Researcher: This site on a gammaproteobacterial SAM-dependent methyltransferase mixes exposed strand backbone, greasy side chains and charges. How does an 88-residue minibinder satisfy them all?

Target: MVMTAGLKDYSDVHFTDEHVARKVIEHFKPSGRILEPFRGSGIFYNALPKGTKWCEINEGRDFFEFNEKVDWIVSNPPFSNLTDIMRHSFNISENTVYLVPLSKIYSSAPRLRLVRDLAGIKEELNFGPGRDIGFDIGFPFAAIHFKRGYFGPTLKSWDYFDV

Starting binder: GEVEVTKSEAIAILDLAISALRNGGLVAVERIERGGKNVVEITIDLPEMFLVLRIETDDPEILSSVKDDMSPEEKIRVLRMLRRLVAS

Computed backbone of the complex, before any changes:
């Protein structure tokens, strides 16, 4: 009987579908000063406008040392340390779009406090189970648009029914 | 990240999943196919990651018990069947 286990921290490295990244960018249309703070293999970065800045710790560019103000952050971030990632994102950017499992936001009181206090959710682009978009996990994923100083209702958009 | 686990390690993860379900935590229990094998996949939602356990089995009672939209109690029943299988 074969039994395996592992810890999964899904990020933009080698498993994000390029099609999904393009759909996110076409939907939210980031413009102006843009940062990809967790570039990885470049799936989001390569789909973003030319001149987009980037961070990648494995190339010596630490997101937490990036302090320039930007108009948009767009990425598939690591889930570890996501609270500090969100706090720093909201400090330096008006708009933050992160592709994440919904539970990493909505089941986390510290992360919900950041949303309540700093940058409300303007829109969710929902993709459904991560397994349907190239993540090896069945939990629902969305590209979530956090907007600094926004405290209005959240628009739910859907792209998991390809009809 | 995926490694083979011992029986005692698998049992510890199954017990963690049961405990999580009893405390209102999020646990997925899914039947999947990997490499032509039937696999039951257990995913525990943790604040910083997911913990995933995969068990290959052809046990027909276990496989038929894994359904869409299971309640926490139904999931616990499946996890207990898996726990007995692993311990045997």
């Amino acid at each position: 009987m074969v039994m395996t286990a592992g810890l999964k921290d899904y990020s933009d490295v080698h498993f994000t579908d390029e099609h999904v990244a393009r759909k996110v960018i076409e939907h939210f249309k980031p413009s102006g000063r843009i940062l990809e703070p967790f570039r990885g293999s470049g799936i989001f970065y390569n789909a973003l406008p030319k001149g987009t800045k980037w961070c990648e710790i494995n190339e010596g560019r630490d997101f937490f040392e990036f302090n320039e103000k930007v108009d948009w952050i767009v990425s598939n971030p690591p889930f570890s340390n996501l609270t500090d990632i969100m706090r720093h994102s909201f400090n330096i950017s008006e708009n933050t779009v992160y592709l994440v499992p919904l539970s990493k936001i909505y089941s986390s009181a510290p992360r919900l406090r950041l949303v309540r206090d700093l940058a409300g959710i303007k829109e969710e682009l929902n993709f459904g189970p991560g397994r349907d978009i190239g993540f090896d996990i069945g939990f629902p994923f969305a590209a979530i648009h956090f907007k600094r100083g926004y405290f209005g209702p959240t628009l739910k958009s859907w792209d998991y029914f390809d009809v | 990240g995926e490694v083979e686990v011992t029986k005692s390690e698998a049992i510890a993860i199954l017990d963690l999943a049961i405990s999580a379900l009893r405390n209102g935590g999020l646990v997925a229990v899914e039947r999947i196919e990997r490499g032509g094998k039937n696999v039951v996949e257990i995913t525990i939602d943790l604040p910083e990651m997911f913990l995933v356990l995969r068990i290959e089995t052809d046990d027909p009672e276990i496989l038929s018990s894994v359904k869409d939209d299971m309640s926490p109690e139904e999931k616990i029943r499946v996890l207990r069947m898996l726990r007995r299988l692993v311990a045997s």

Modeller: Every structure and outcome here is computed, with nothing measured in a lab. Each mutant is compared with the incumbent, the best binder so far.

Researcher: Assume M49S and F50D go into the binder. Is binding predicted to drop?

Modeller: Yes. In the binder's third strand, Met49 rests against target Leu7, and Phe50 fills a pocket of target Tyr10, Phe79, Pro101, Lys104, Ile137 and Phe139. Ser49 only grazes the target. Asp50 gains a salt bridge to Lys104 and a hydrogen bond to Tyr10, probably poor compensation for the lost nonpolar packing.

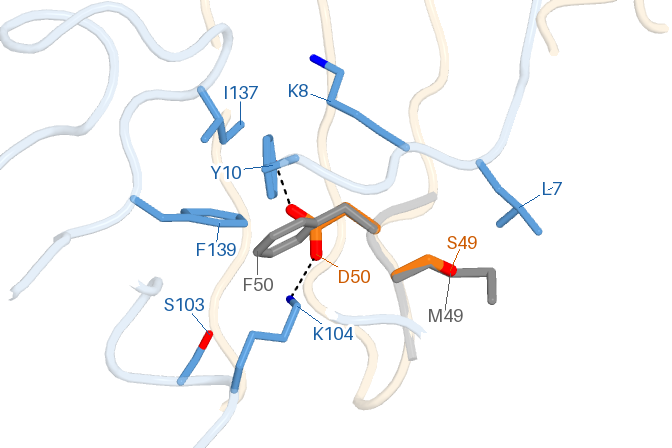
F50D and M49S near target Leu7, Tyr10 and Lys104, with old side chains gray, new ones orange and target residues blue. The close-ups each come from a single predicted structure, whose polar contacts are dashed; the discussion ignores those that don't recur across predictions.

Researcher: Tag L46W with F50I: better, worse or tie?

Modeller: Much worse, as predicted binding goes. Leu46, in the binder's second strand, had a backbone hydrogen bond to target Lys104. The mutant cannot be placed reliably, so bulky tryptophan and branched isoleucine both remain suspects.

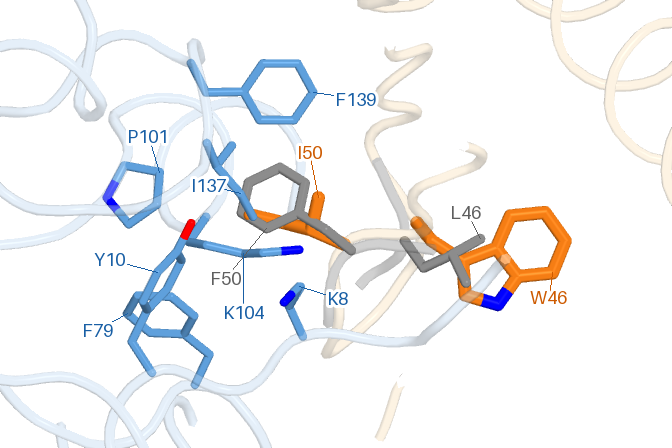
F50I and L46W near target Tyr10, Lys104 and Phe139.

Researcher: Is V3Y with T43I expected to bind worse?

Modeller: Yes. Binder loop residue 3 keeps its backbone bond to target Ala5, and second-strand residue 43 still touches target Ile137 and Phe139. Binder Arg54 loses its salt bridge to target Asp136, which may contribute.

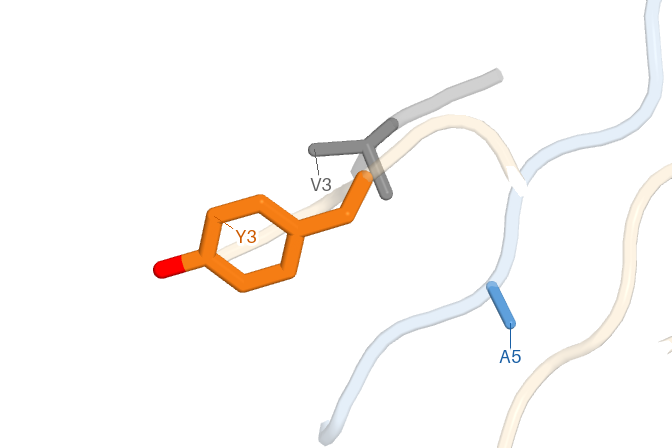
V3Y beside target Ala5.

Researcher: Suppose we introduce T43A and L46M. Does predicted binding fall?

Modeller: No, it rises, and this becomes the incumbent. Ala43 keeps target Ile137 but lets go of Phe139, while Met46 preserves the backbone bond to Lys104. A smaller residue 43 might seat the strand more comfortably, though neither mutation is isolated.

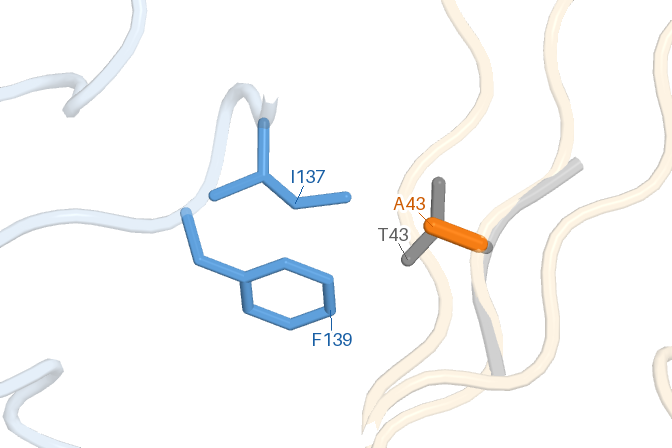
T43A beside target Ile137 and Phe139.

Researcher: Better, worse or tie for K7L with F50M?

Modeller: Far worse in the prediction. Lys7, in the binder's first helix, only brushed target Met3, whereas Phe50 filled the pocket. No dependable complex emerges. Flexible methionine may be a poor substitute for a flat ring.

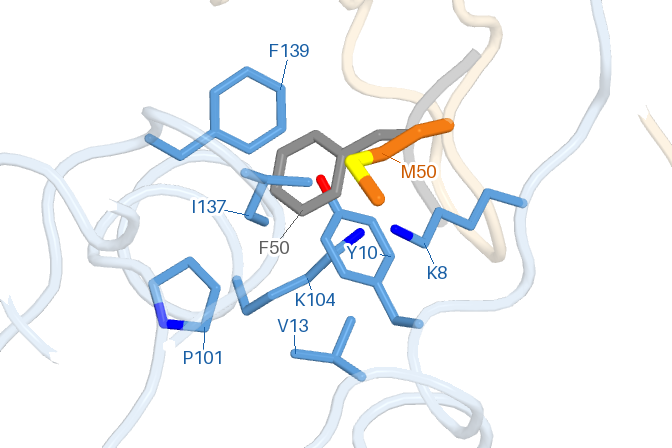
F50M near target Tyr10, Pro101 and Phe139.

Researcher: Will V3L with E30F bind worse?

Modeller: Yes, it is predicted to. Leu3 retains the backbone bond to target Ala5. Glu30, in the binder's first strand, had a salt bridge to target Arg131 and a hydrogen bond to the Gly138 backbone. Phenylalanine merely leans on Gly138, suggesting this spot suits a carboxylate.

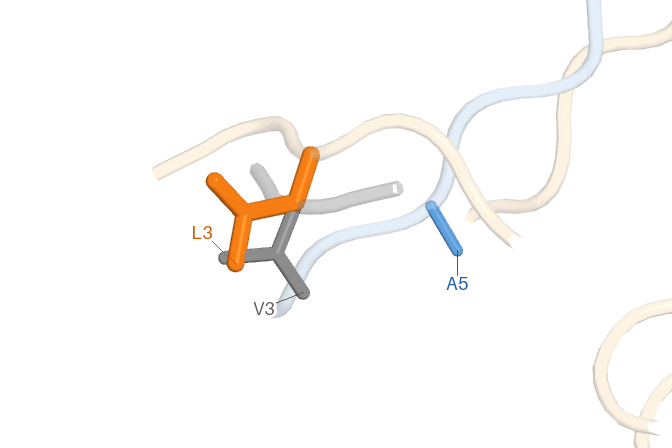
V3L beside target Ala5.

Researcher: Assume A43W and I55M. Is a drop predicted?

Modeller: Yes. Trp43 reaches beyond target Ile137 to Lys8, Asp136 and Phe139, while third-strand Met55 touches target Met1 and Met3 as isoleucine did. More contact need not help: tryptophan may crowd the interface.

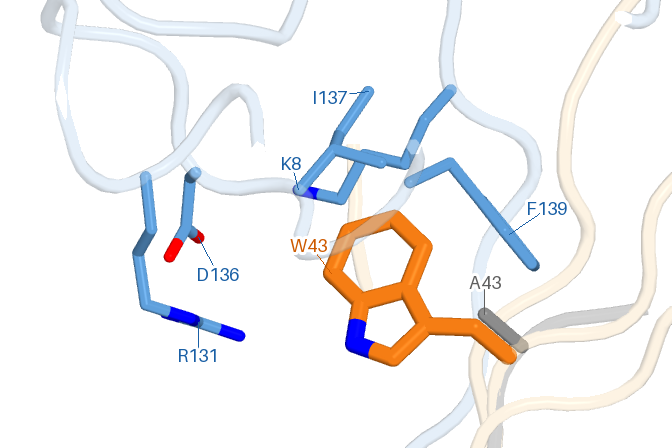
A43W near target Lys8, Asp136, Ile137 and Phe139.

Researcher: How would you tag V3R with A28N?

Modeller: Predicted better, so both are carried forward. Arg3 keeps the backbone bond to target Ala5, and first-strand Asn28 lies against target Phe139 as alanine did. These unchanged contacts leave the gain unexplained.

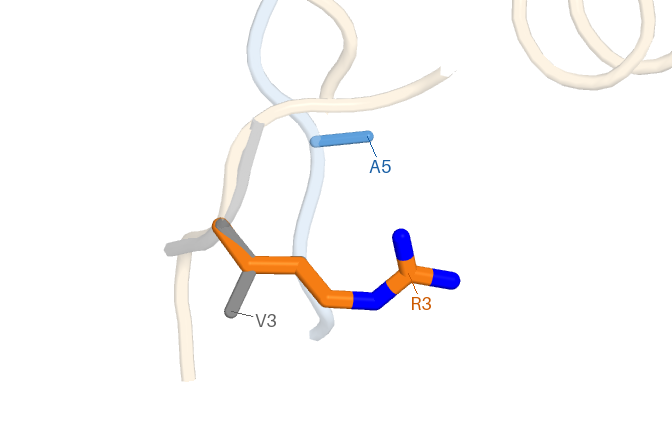
V3R beside target Ala5.

Researcher: Is A10Q with M49K expected to bind worse?

Modeller: No, better, and it becomes the incumbent. Binder helix residue 10 moves from target Met3 to Ala5. Lys49 leaves target Leu7 for Asp9 and Ser11, forming a salt bridge with Asp9 and a backbone hydrogen bond to Lys104.

The strand pairing also slides along the target: binder Arg3 now pairs with Leu7 instead of Ala5, and binder Phe50 with Tyr10 instead of Lys8. The new charge pair may favor this register, but Gln10 could contribute too.

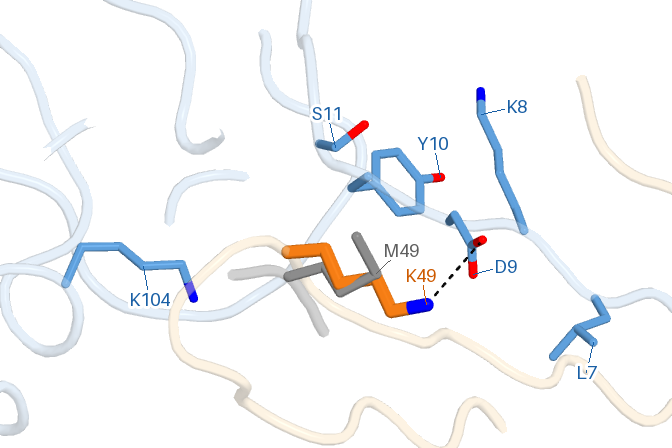
M49K near target Leu7, Asp9, Ser11 and Lys104.

Researcher: Say we make F50S and V86T. Does predicted binding drop?

Modeller: Yes, sharply. Ser50 keeps the backbone pairing and hydrogen-bonds to target Lys104, but its packing shrinks to Phe139. Val86, in the binder's third helix, only skimmed target Val2, and threonine drifts clear. The vacated pocket is the likelier cause.

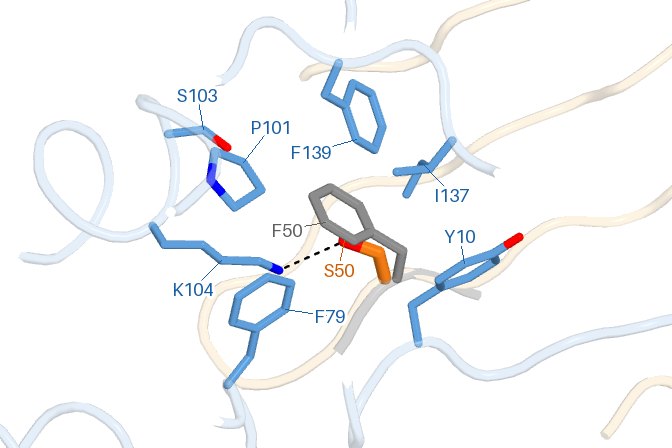
F50S near target Tyr10, Phe79, Lys104 and Phe139.

Researcher: And D59N with L85K: better, worse or tie?

Modeller: A predicted tie, so the incumbent stays. Binder loop residue Asp59 grazed target Met1, and third-helix Leu85 lay against Met1 and Val2. Neither replacement holds a lasting contact, suggesting these peripheral interactions matter little.

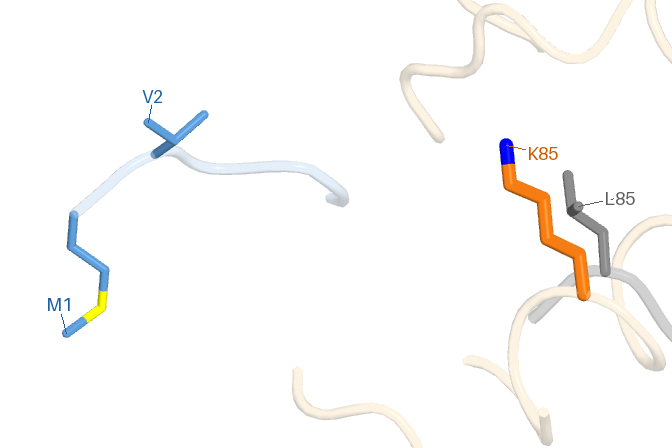
L85K near target Met1 and Val2.

Researcher: Is N28S with F50W going to bind worse?

Modeller: Yes, far worse by prediction. Ser28 still touches target Phe139, and Trp50 keeps phenylalanine's partners while adding target Phe141. Binder Asp45 loses contact with Phe139. The larger ring may strain the fit, but the contacts hardly explain so large a loss.

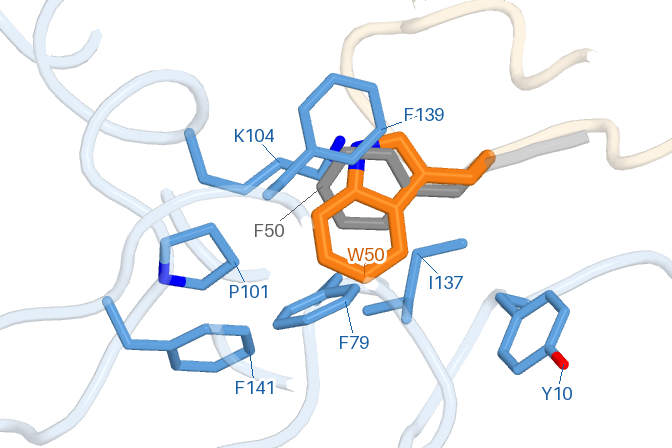
F50W near target Tyr10, Phe139 and Phe141.

Researcher: Assume R34K and D45M. Should we expect weaker binding?

Modeller: Yes, much weaker in the model. First-strand residue 34 stays off the interface. Second-strand Asp45 had a hydrogen bond to target Ser103 and a salt bridge to Lys104, and methionine can form neither. Binder Pro47 also loses its backbone bond to target Arg111. The missing carboxylate is the probable cause.

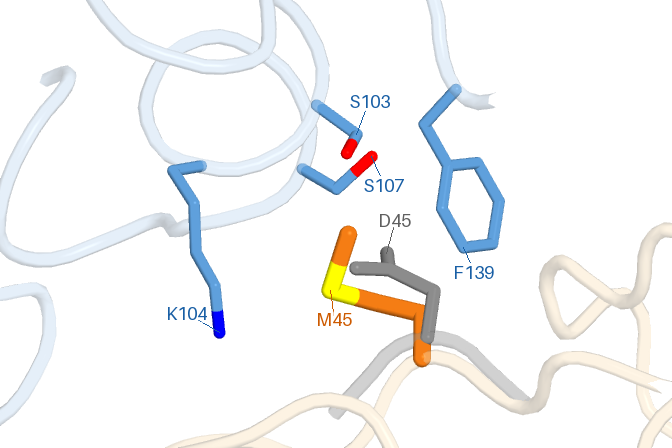
D45M near target Ser103, Lys104 and Phe139.

Researcher: What tag does D45K with F50L get?

Modeller: Predicted far worse, with no trustworthy arrangement to inspect. Lys45 would put positive charge beside target Lys104, and Leu50 removes the pocket's aromatic ring. Either could be responsible.

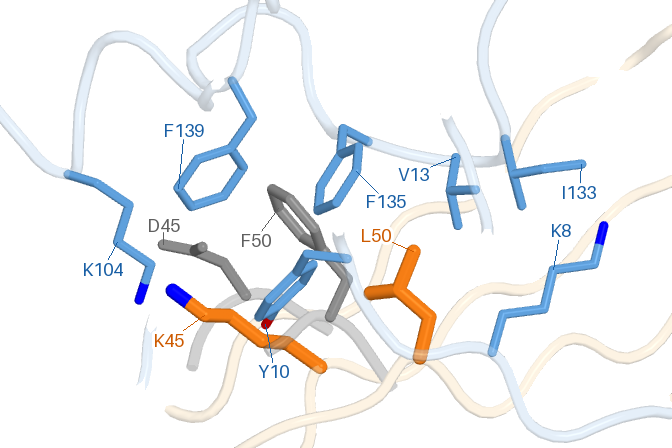
F50L and D45K near target Tyr10, Lys104 and Phe139.

Researcher: Is N28G with K49R expected to bind worse?

Modeller: Yes. Arg49 reproduces lysine's contacts, including the salt bridge to target Asp9, while Gly28 all but loses target Phe139. That missing packing, or glycine loosening the strand, could explain it, though arginine is not ruled out.

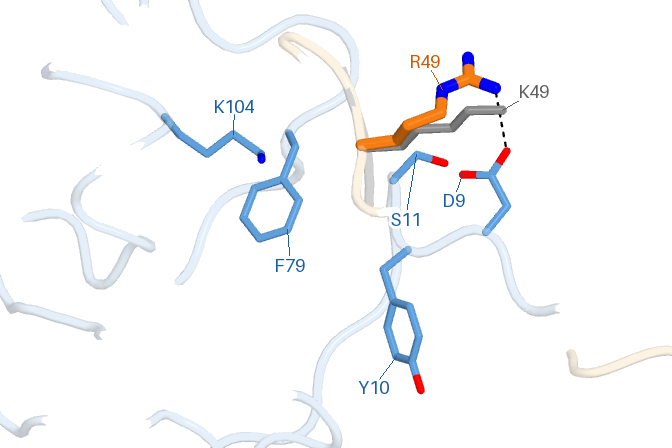
K49R near target Asp9, Ser11 and Lys104.

Researcher: Which design comes out best overall?

Modeller: The one carrying V3R, A10Q, A28N, T43A, L46M and M49K. Its interface is confidently modelled, and it is predicted to bind far better than the start.

Final binder: GEREVTKSEQIAILDLAISALRNGGLVNVERIERGGKNVVEIAIDMPEKFLVLRIETDDPEILSSVKDDMSPEEKIRVLRMLRRLVAS

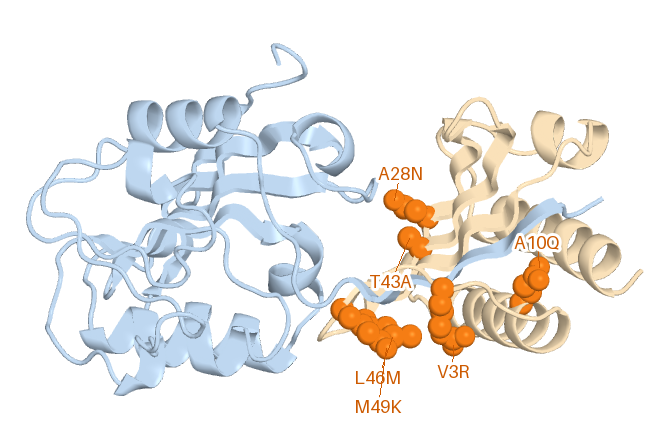
The final complex, with the target pale blue, the binder pale orange and changed side chains as orange spheres.

Researcher: So what does this target want?

Modeller: The predictions favor backbone pairing along the target's N-terminal strand, anchored by binder Phe50 in the pocket around target Tyr10, Phe79 and Phe139. Every mutant replacing that phenylalanine fares worse, although each carries another mutation.

Around it, they favor complementary charges: binder Asp45 against target Lys104 and Ser103, binder Glu30 against target Arg131, and binder Lys49 against target Asp9. Binder position 43 seems best small, and 28 with a side chain reaching target Phe139, while 59 and 85 appear tolerant. They disfavor bulk at 43, removing those carboxylates, and making residue 50 polar, aliphatic or larger.